Q: An exposed tryptophan sits just ahead of the active-site cysteines of bacterial thioredoxin, the target for this 64-residue minibinder.

The target sequence is MAIQIVDDAGFRSKVLDSSQLVLVDFYADWCGPCKMMAPVLEKVADQFAGKVRFLKLNTDDSPQTAQDYQVRGIPTLLLFQAGQPIERKVGFINEAELTELIEKHVNPKG

The binder starts as MRKLSMKELKEMMEDNRKNGIYPTPKYSVELLRSMSEDTRKFLAKNFPEEYKIMMKHLEEAERQ

Here is the predicted structure of the unmutated complex.
Amino acid sequence: MAIQIVDDAGFRSKVLDSSQLVLVDFYADWCGPCKMMAPVLEKVADQFAGKVRFLKLNTDDSPQTAQDYQVRGIPTLLLFQAGQPIERKVGFINEAELTELIEKHVNPKG
Amino acid sequence: MRKLSMKELKEMMEDNRKNGIYPTPKYSVELLRSMSEDTRKFLAKNFPEEYKIMMKHLEEAERQ
């Protein structure tokens, strides 16, 4: 599943106002670990299709949103629920770690 | 902005390398502008690939 880009102009409507969980990957084109993480995100996005919206934000093109969430290092993943960041992971994440991070919010224990 | 000691910089750069983290362009520029000449030489010697990226960010910022 191709992960769509969100920018400063679209962030409120696509992320903050979403009724779904939204995972946002803060990246840049020059960032090697960000590039290595892309296939991990695509694979996990397929796994959670219809449950979690996956977006990516280029920090060079959308500096306001990166600043608003105090993103000082990349890659950074933020998971949003009802307009609020509920998980933050700075640095490379593997498939198992990302799946676990998401599952605790999609399938909460009763 | 408080200057990082060489020890603090070393620890941050080691952690960044371990966890696959690169500072953003804005933070890279802030760090480099706060560094002494000796601290920059330490960074360049011990973290050459990271330094190259950070210096590219500084050069781009100064071209603006």

How do the two meet?

A: The binder's Tyr22, Pro25, Ile53 and His57 gather around that tryptophan, the target's Trp30. Backbone hydrogen bonds join binder Asn19, Tyr22 and Thr24 to target Phe92, Ile74 and Arg72, respectively. All structures and binding effects here are model predictions, and experiments might show something different.

Q: What happens with valine in place of Gly20, a binder loop residue that grazes the target's Pro33, Ile74, Pro75, Gly91 and Phe92?

A: It is predicted to impair binding severely. The mutant has no reliable docked position. Valine branches right beside the backbone, which may strain this loop.

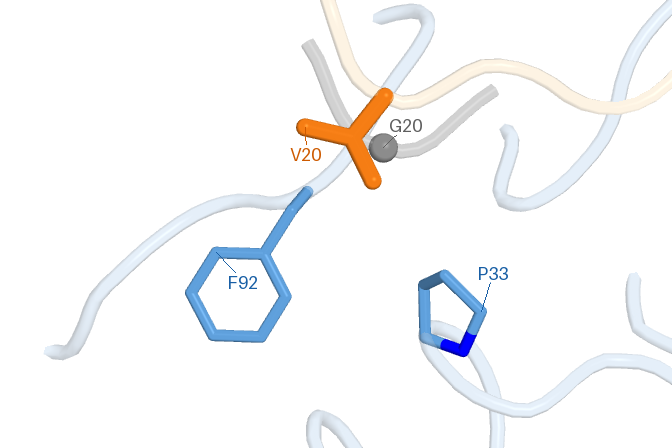
Valine in place of Gly20 near Pro33 and Phe92, with the old side chain gray, the new one orange and target residues blue. Throughout, dashed lines are the polar contacts of just the one model drawn; the text counts only contacts that most of the models share.

Q: The binder's Tyr22 rests against target Trp30 and Pro33, besides its backbone bond to Ile74. What about histidine in place of Tyr22?

A: That is expected to reduce affinity. The same contacts remain, so they don't explain the loss, but a more polar ring may suit this greasy patch less well.

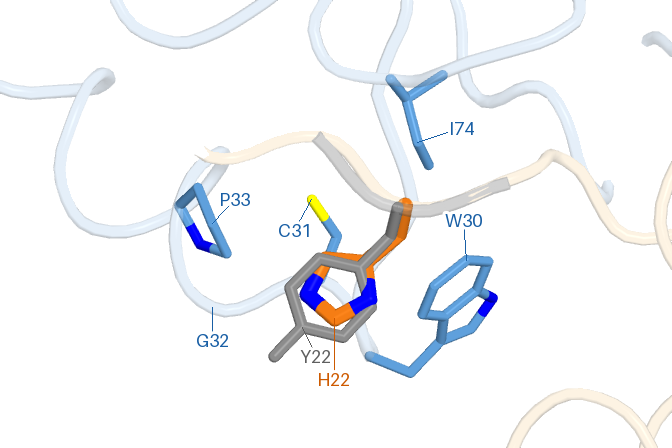
Histidine in place of Tyr22, with target Trp30, Pro33 and Ile74.

Q: And isoleucine in place of His57, which lies against target Trp30 from the binder's fourth helix?

A: This mutant comes out far behind in the prediction, with no dependable pose. A branched aliphatic group probably cannot reproduce the way a flat ring meets tryptophan.

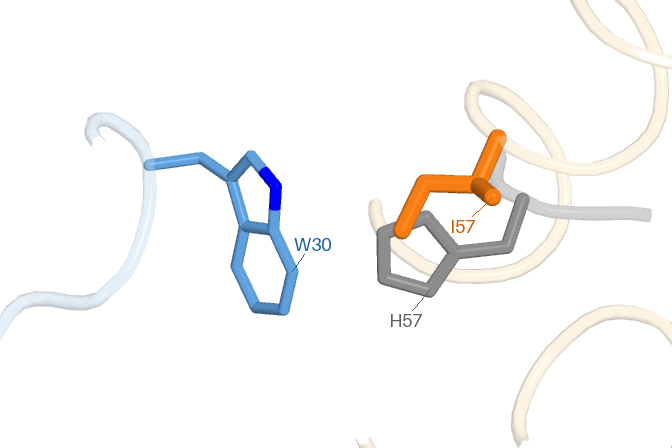
Isoleucine in place of His57, beside target Trp30.

Q: Ile53, on the same helix, also touches target Trp30. How does tryptophan in place of Ile53 fare?

A: It is expected to hurt. The binder's placement becomes uncertain, perhaps because the large ring is too bulky for the space.

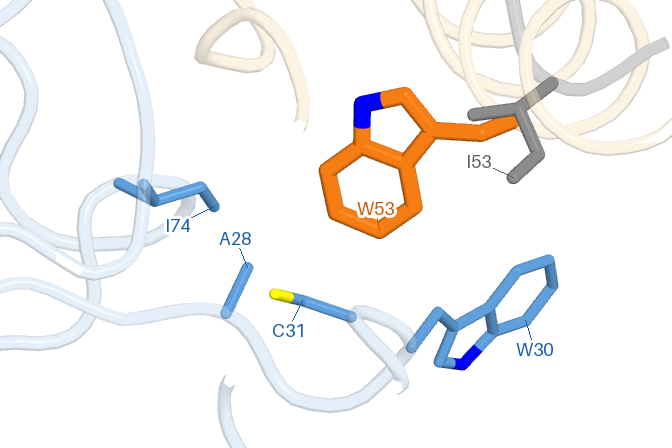
Tryptophan in place of Ile53, with target Trp30, Cys31 and Ile74.

Q: Consider leucine in place of Pro23, a binder loop residue in light contact with target Trp30, Arg72 and Gly73.

A: The edit is predicted to improve binding, and it joins the parent sequence, the best design so far, on which each mutant is built. Leucine brushes the same residues, so the contacts offer no explanation. Removing proline's ring may let the loop settle more comfortably.

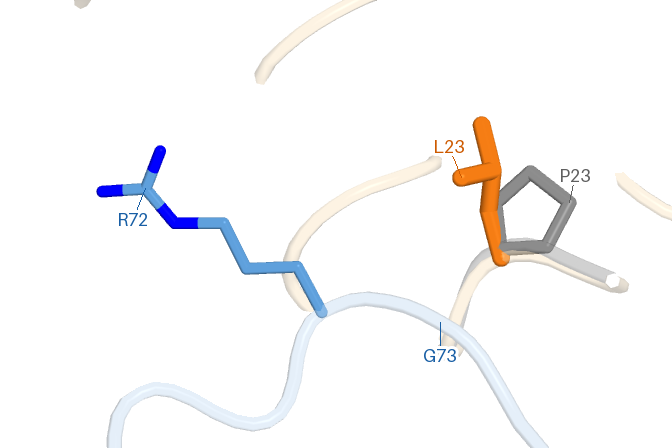
Leucine in place of Pro23, near target Arg72 and Gly73.

Q: Back at the binder's histidine against target Trp30, what does asparagine in place of His57 do?

A: It is predicted to be highly damaging. Asparagine makes no lasting contact with the target. It shares some of histidine's hydrogen-bonding ability, but is likely too small to cover the tryptophan.

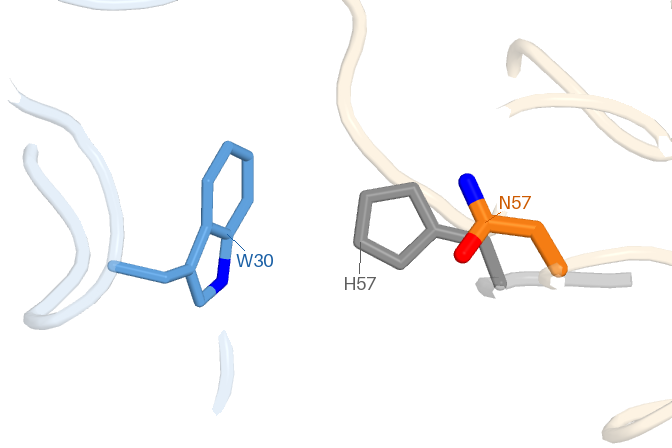
Asparagine in place of His57, with target Trp30.

Q: The binder's loop residue Thr24 leans on target Arg72 and bonds to its backbone. What about glutamate in place of Thr24?

A: Glutamate is expected to reduce affinity sharply, and no convincing complex emerges. Although its charge complements arginine, it may not fit where the two backbones run so close.

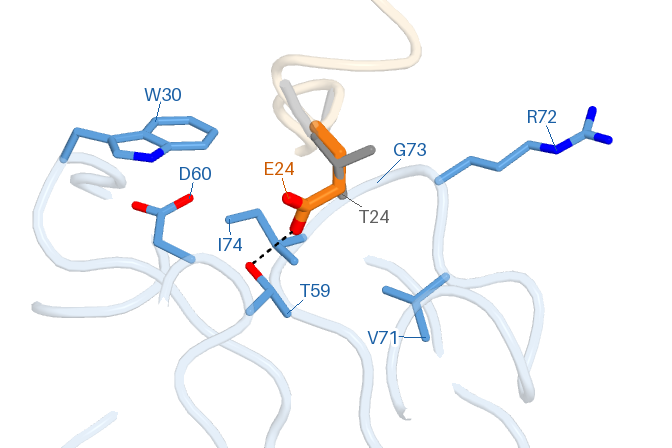
Glutamate in place of Thr24, with target Thr59, Asp60, Val71 and Arg72.

Q: Suppose there is tyrosine in place of Gly20, the loop glycine that skims the target around Pro33 and Phe92.

A: It is predicted to be tolerated, with no real gain, so the parent sequence stays. Tyrosine lies against Pro33 and Phe92. Since a large ring fits, valine's trouble probably comes from its shape near the backbone.

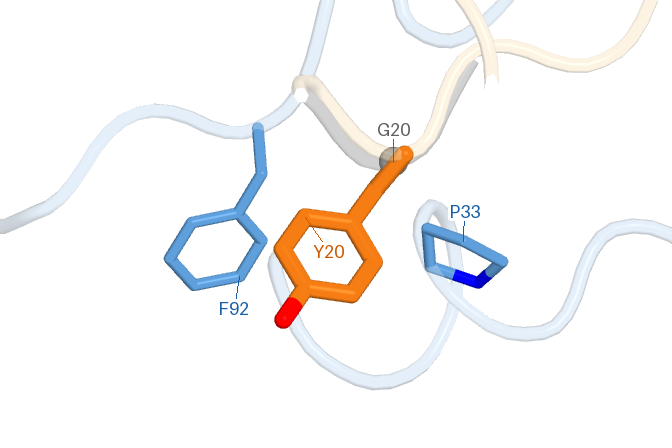
Tyrosine in place of Gly20, with target Pro33 and Phe92.

Q: Tyr27, in the binder's second helix, rests on target Arg72. How about glutamine in place of Tyr27?

A: The prediction puts it far behind, without a trustworthy pose. An aromatic face can lie along arginine's flat, charged end, and glutamine presumably gives up that support.

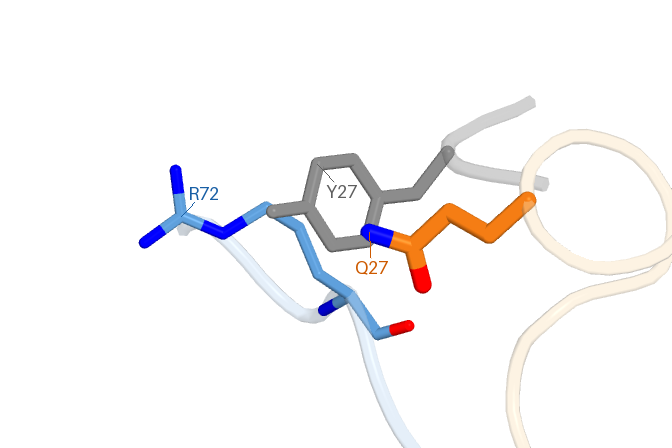
Glutamine in place of Tyr27, beside target Arg72.

Q: What of asparagine in place of Thr24, the binder residue held against target Arg72?

A: It is predicted to impair binding greatly, and the docking is again uncertain. Asparagine is neutral and shorter than glutamate, which suggests that threonine's particular shape matters.

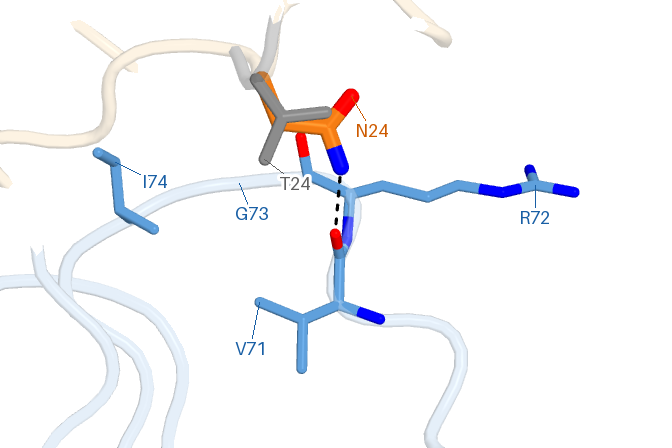
Asparagine in place of Thr24, with target Val71, Arg72, Gly73 and Ile74.

Q: Pro25 sits in the binder's second helix, against target Trp30. What follows from alanine in place of Pro25?

A: This is expected to enhance affinity substantially, and the parent sequence now carries both Leu23 and Ala25. Alanine only grazes Trp30 and Asp60, while the binder's Thr24 gains contact with target Thr59. The smaller, less constrained residue may let its neighbour seat more closely.

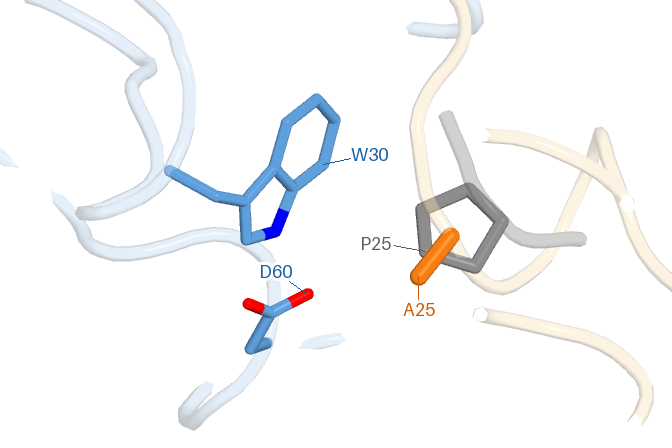
Alanine in place of Pro25, near target Trp30 and Asp60.

Q: On that parent, what about glutamate in place of His57, the ring beside target Trp30?

A: It is expected to hurt badly. Glutamate ends up near the target's Asp60, so charge repulsion probably adds to the cost of losing the ring, a loss shared with isoleucine and asparagine.

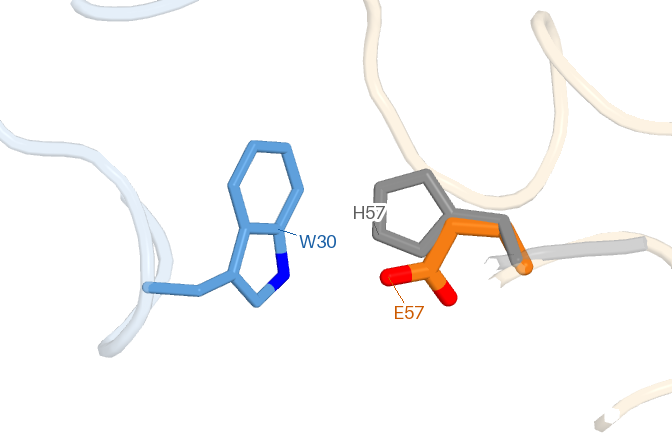
Glutamate in place of His57, with target Trp30.

Q: And phenylalanine in place of Ile53, the other fourth-helix residue on target Trp30?

A: Phenylalanine is predicted to be very damaging. It still touches Trp30, so the contacts don't account for this. Taken with the tryptophan mutant, it suggests that aromatic rings fit poorly here.

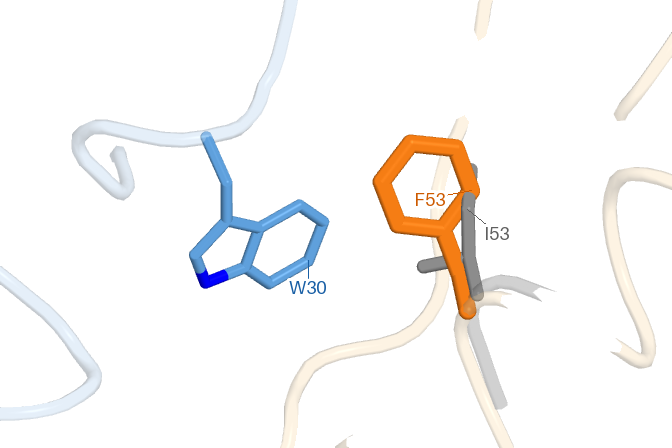
Phenylalanine in place of Ile53, beside target Trp30.

Q: Asn19, in the binder's first helix, makes a backbone hydrogen bond to target Phe92. How does threonine in place of Asn19 do?

A: It comes out far behind in the prediction, even though that bond survives. The cause may lie within the binder, since asparagine adopts helix-ending conformations that threonine finds awkward.

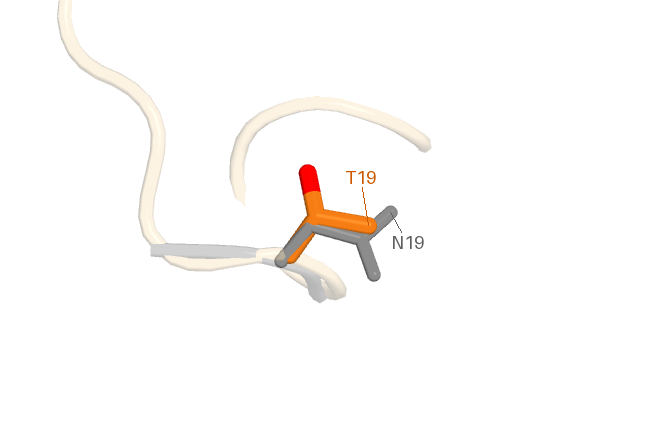
Threonine in place of Asn19, with no target residue close enough to be drawn.

Q: Binder Thr24 now touches target Thr59 as well as Arg72. What does asparagine in place of Thr24 do in this setting?

A: Once more it is expected to reduce affinity greatly. Asparagine keeps the Arg72 contacts and adds a hydrogen bond to the backbone of target Val71, but loses Thr59. The extra bond apparently cannot make up for threonine's compact fit.

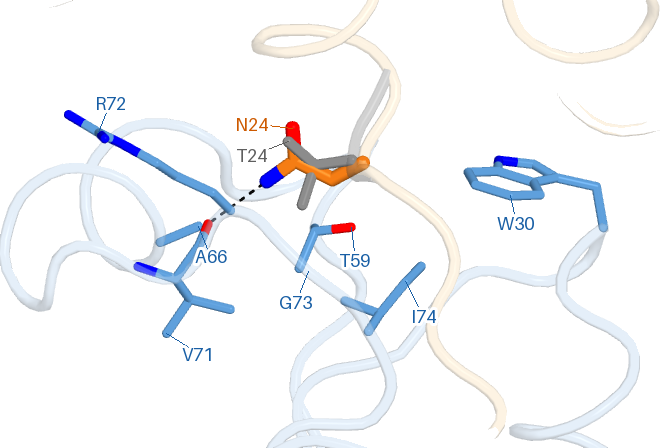
Asparagine in place of Thr24, with target Thr59, Val71 and Arg72.

Q: What about methionine in place of Tyr22, the loop residue lying on target Trp30 and Pro33 and bonded to the Ile74 backbone?

A: Methionine is predicted to be advantageous and enters the parent sequence. It keeps those contacts and reaches the target's Cys31, while binder Thr24 now also touches target Val71. A flexible, nonpolar chain likely follows this surface better than either tyrosine or histidine.

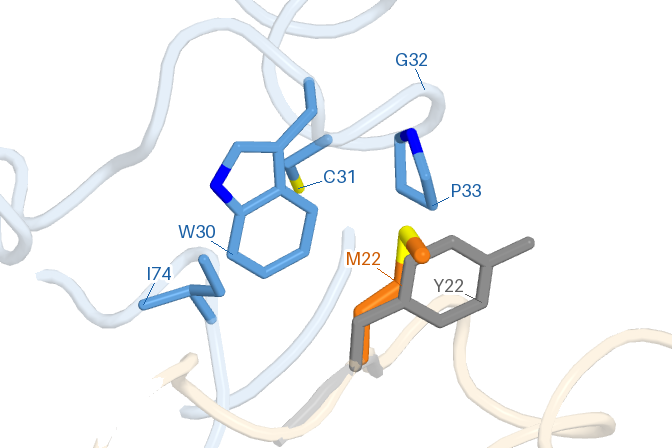
Methionine in place of Tyr22, with target Trp30, Cys31, Pro33 and Ile74.

Q: Met1, at the binder's tip, has no lasting contact with the target. What about isoleucine in place of Met1?

A: It is predicted to leave binding about unchanged and is not kept. Isoleucine stays clear of the target too, which probably explains why.

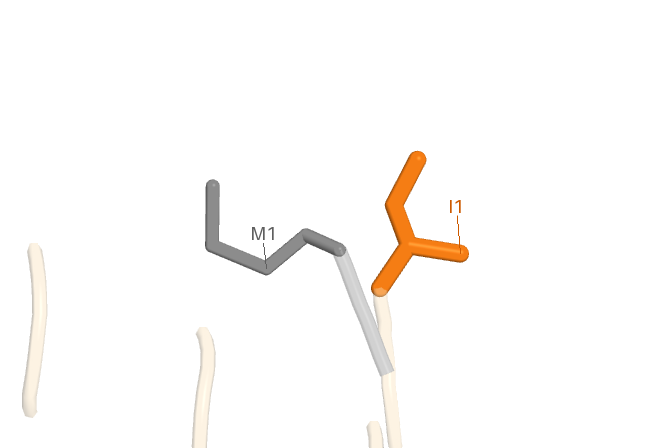
Isoleucine in place of Met1, with the old binder laid onto the new pose and no target residue close enough to be drawn.

Q: And glutamate in place of Gly20, the loop glycine lightly touching the target near Pro33 and Phe92?

A: It comes out level in the prediction, so glycine stays. Glutamate rests on Pro33 and Phe92, but binder Thr24 loses its contact with target Val71, and the two effects may cancel. Like tyrosine, glutamate lacks valine's branch beside the backbone.

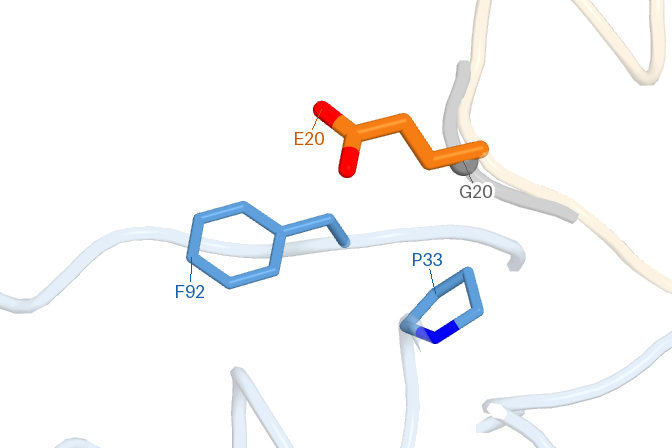
Glutamate in place of Gly20, with target Pro33 and Phe92.

Q: Which design is best overall?

A: The one with methionine in place of Tyr22, leucine in place of Pro23 and alanine in place of Pro25. It comes out far ahead of the start in the prediction, with a confidently modelled interface that also includes a hydrogen bond from binder Lys26 to target Gln67.

Its sequence is MRKLSMKELKEMMEDNRKNGIMLTAKYSVELLRSMSEDTRKFLAKNFPEEYKIMMKHLEEAERQ

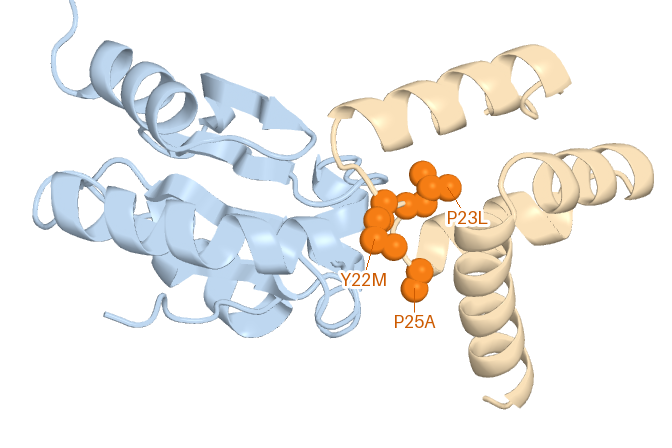
The final complex, with the target pale blue, the binder pale orange and the side chains that differ from the start as orange spheres.

Q: So what does this target want from a binder?

A: The predictions favor backbone hydrogen bonds from binder positions 19, 22 and 24 to target Phe92, Ile74 and Arg72, with Ile21 lying across target Gly73, Val90 and Gly91. Around the target's Trp30, they favor flexible, nonpolar Met22, aliphatic Ile53 and the ring of His57. Beside its Arg72, they favor compact Thr24 and aromatic Tyr27. Asparagine is preferred to threonine at binder position 19, and leucine at 23 and alanine at 25 are preferred to proline.

They argue against valine at 20, though tyrosine and glutamate are tolerated there, and against histidine at 22, glutamate or asparagine at 24, glutamine at 27 and bulky aromatics at 53. At 57, avoid giving up the ring, including for a negative charge that would sit near the target's Asp60.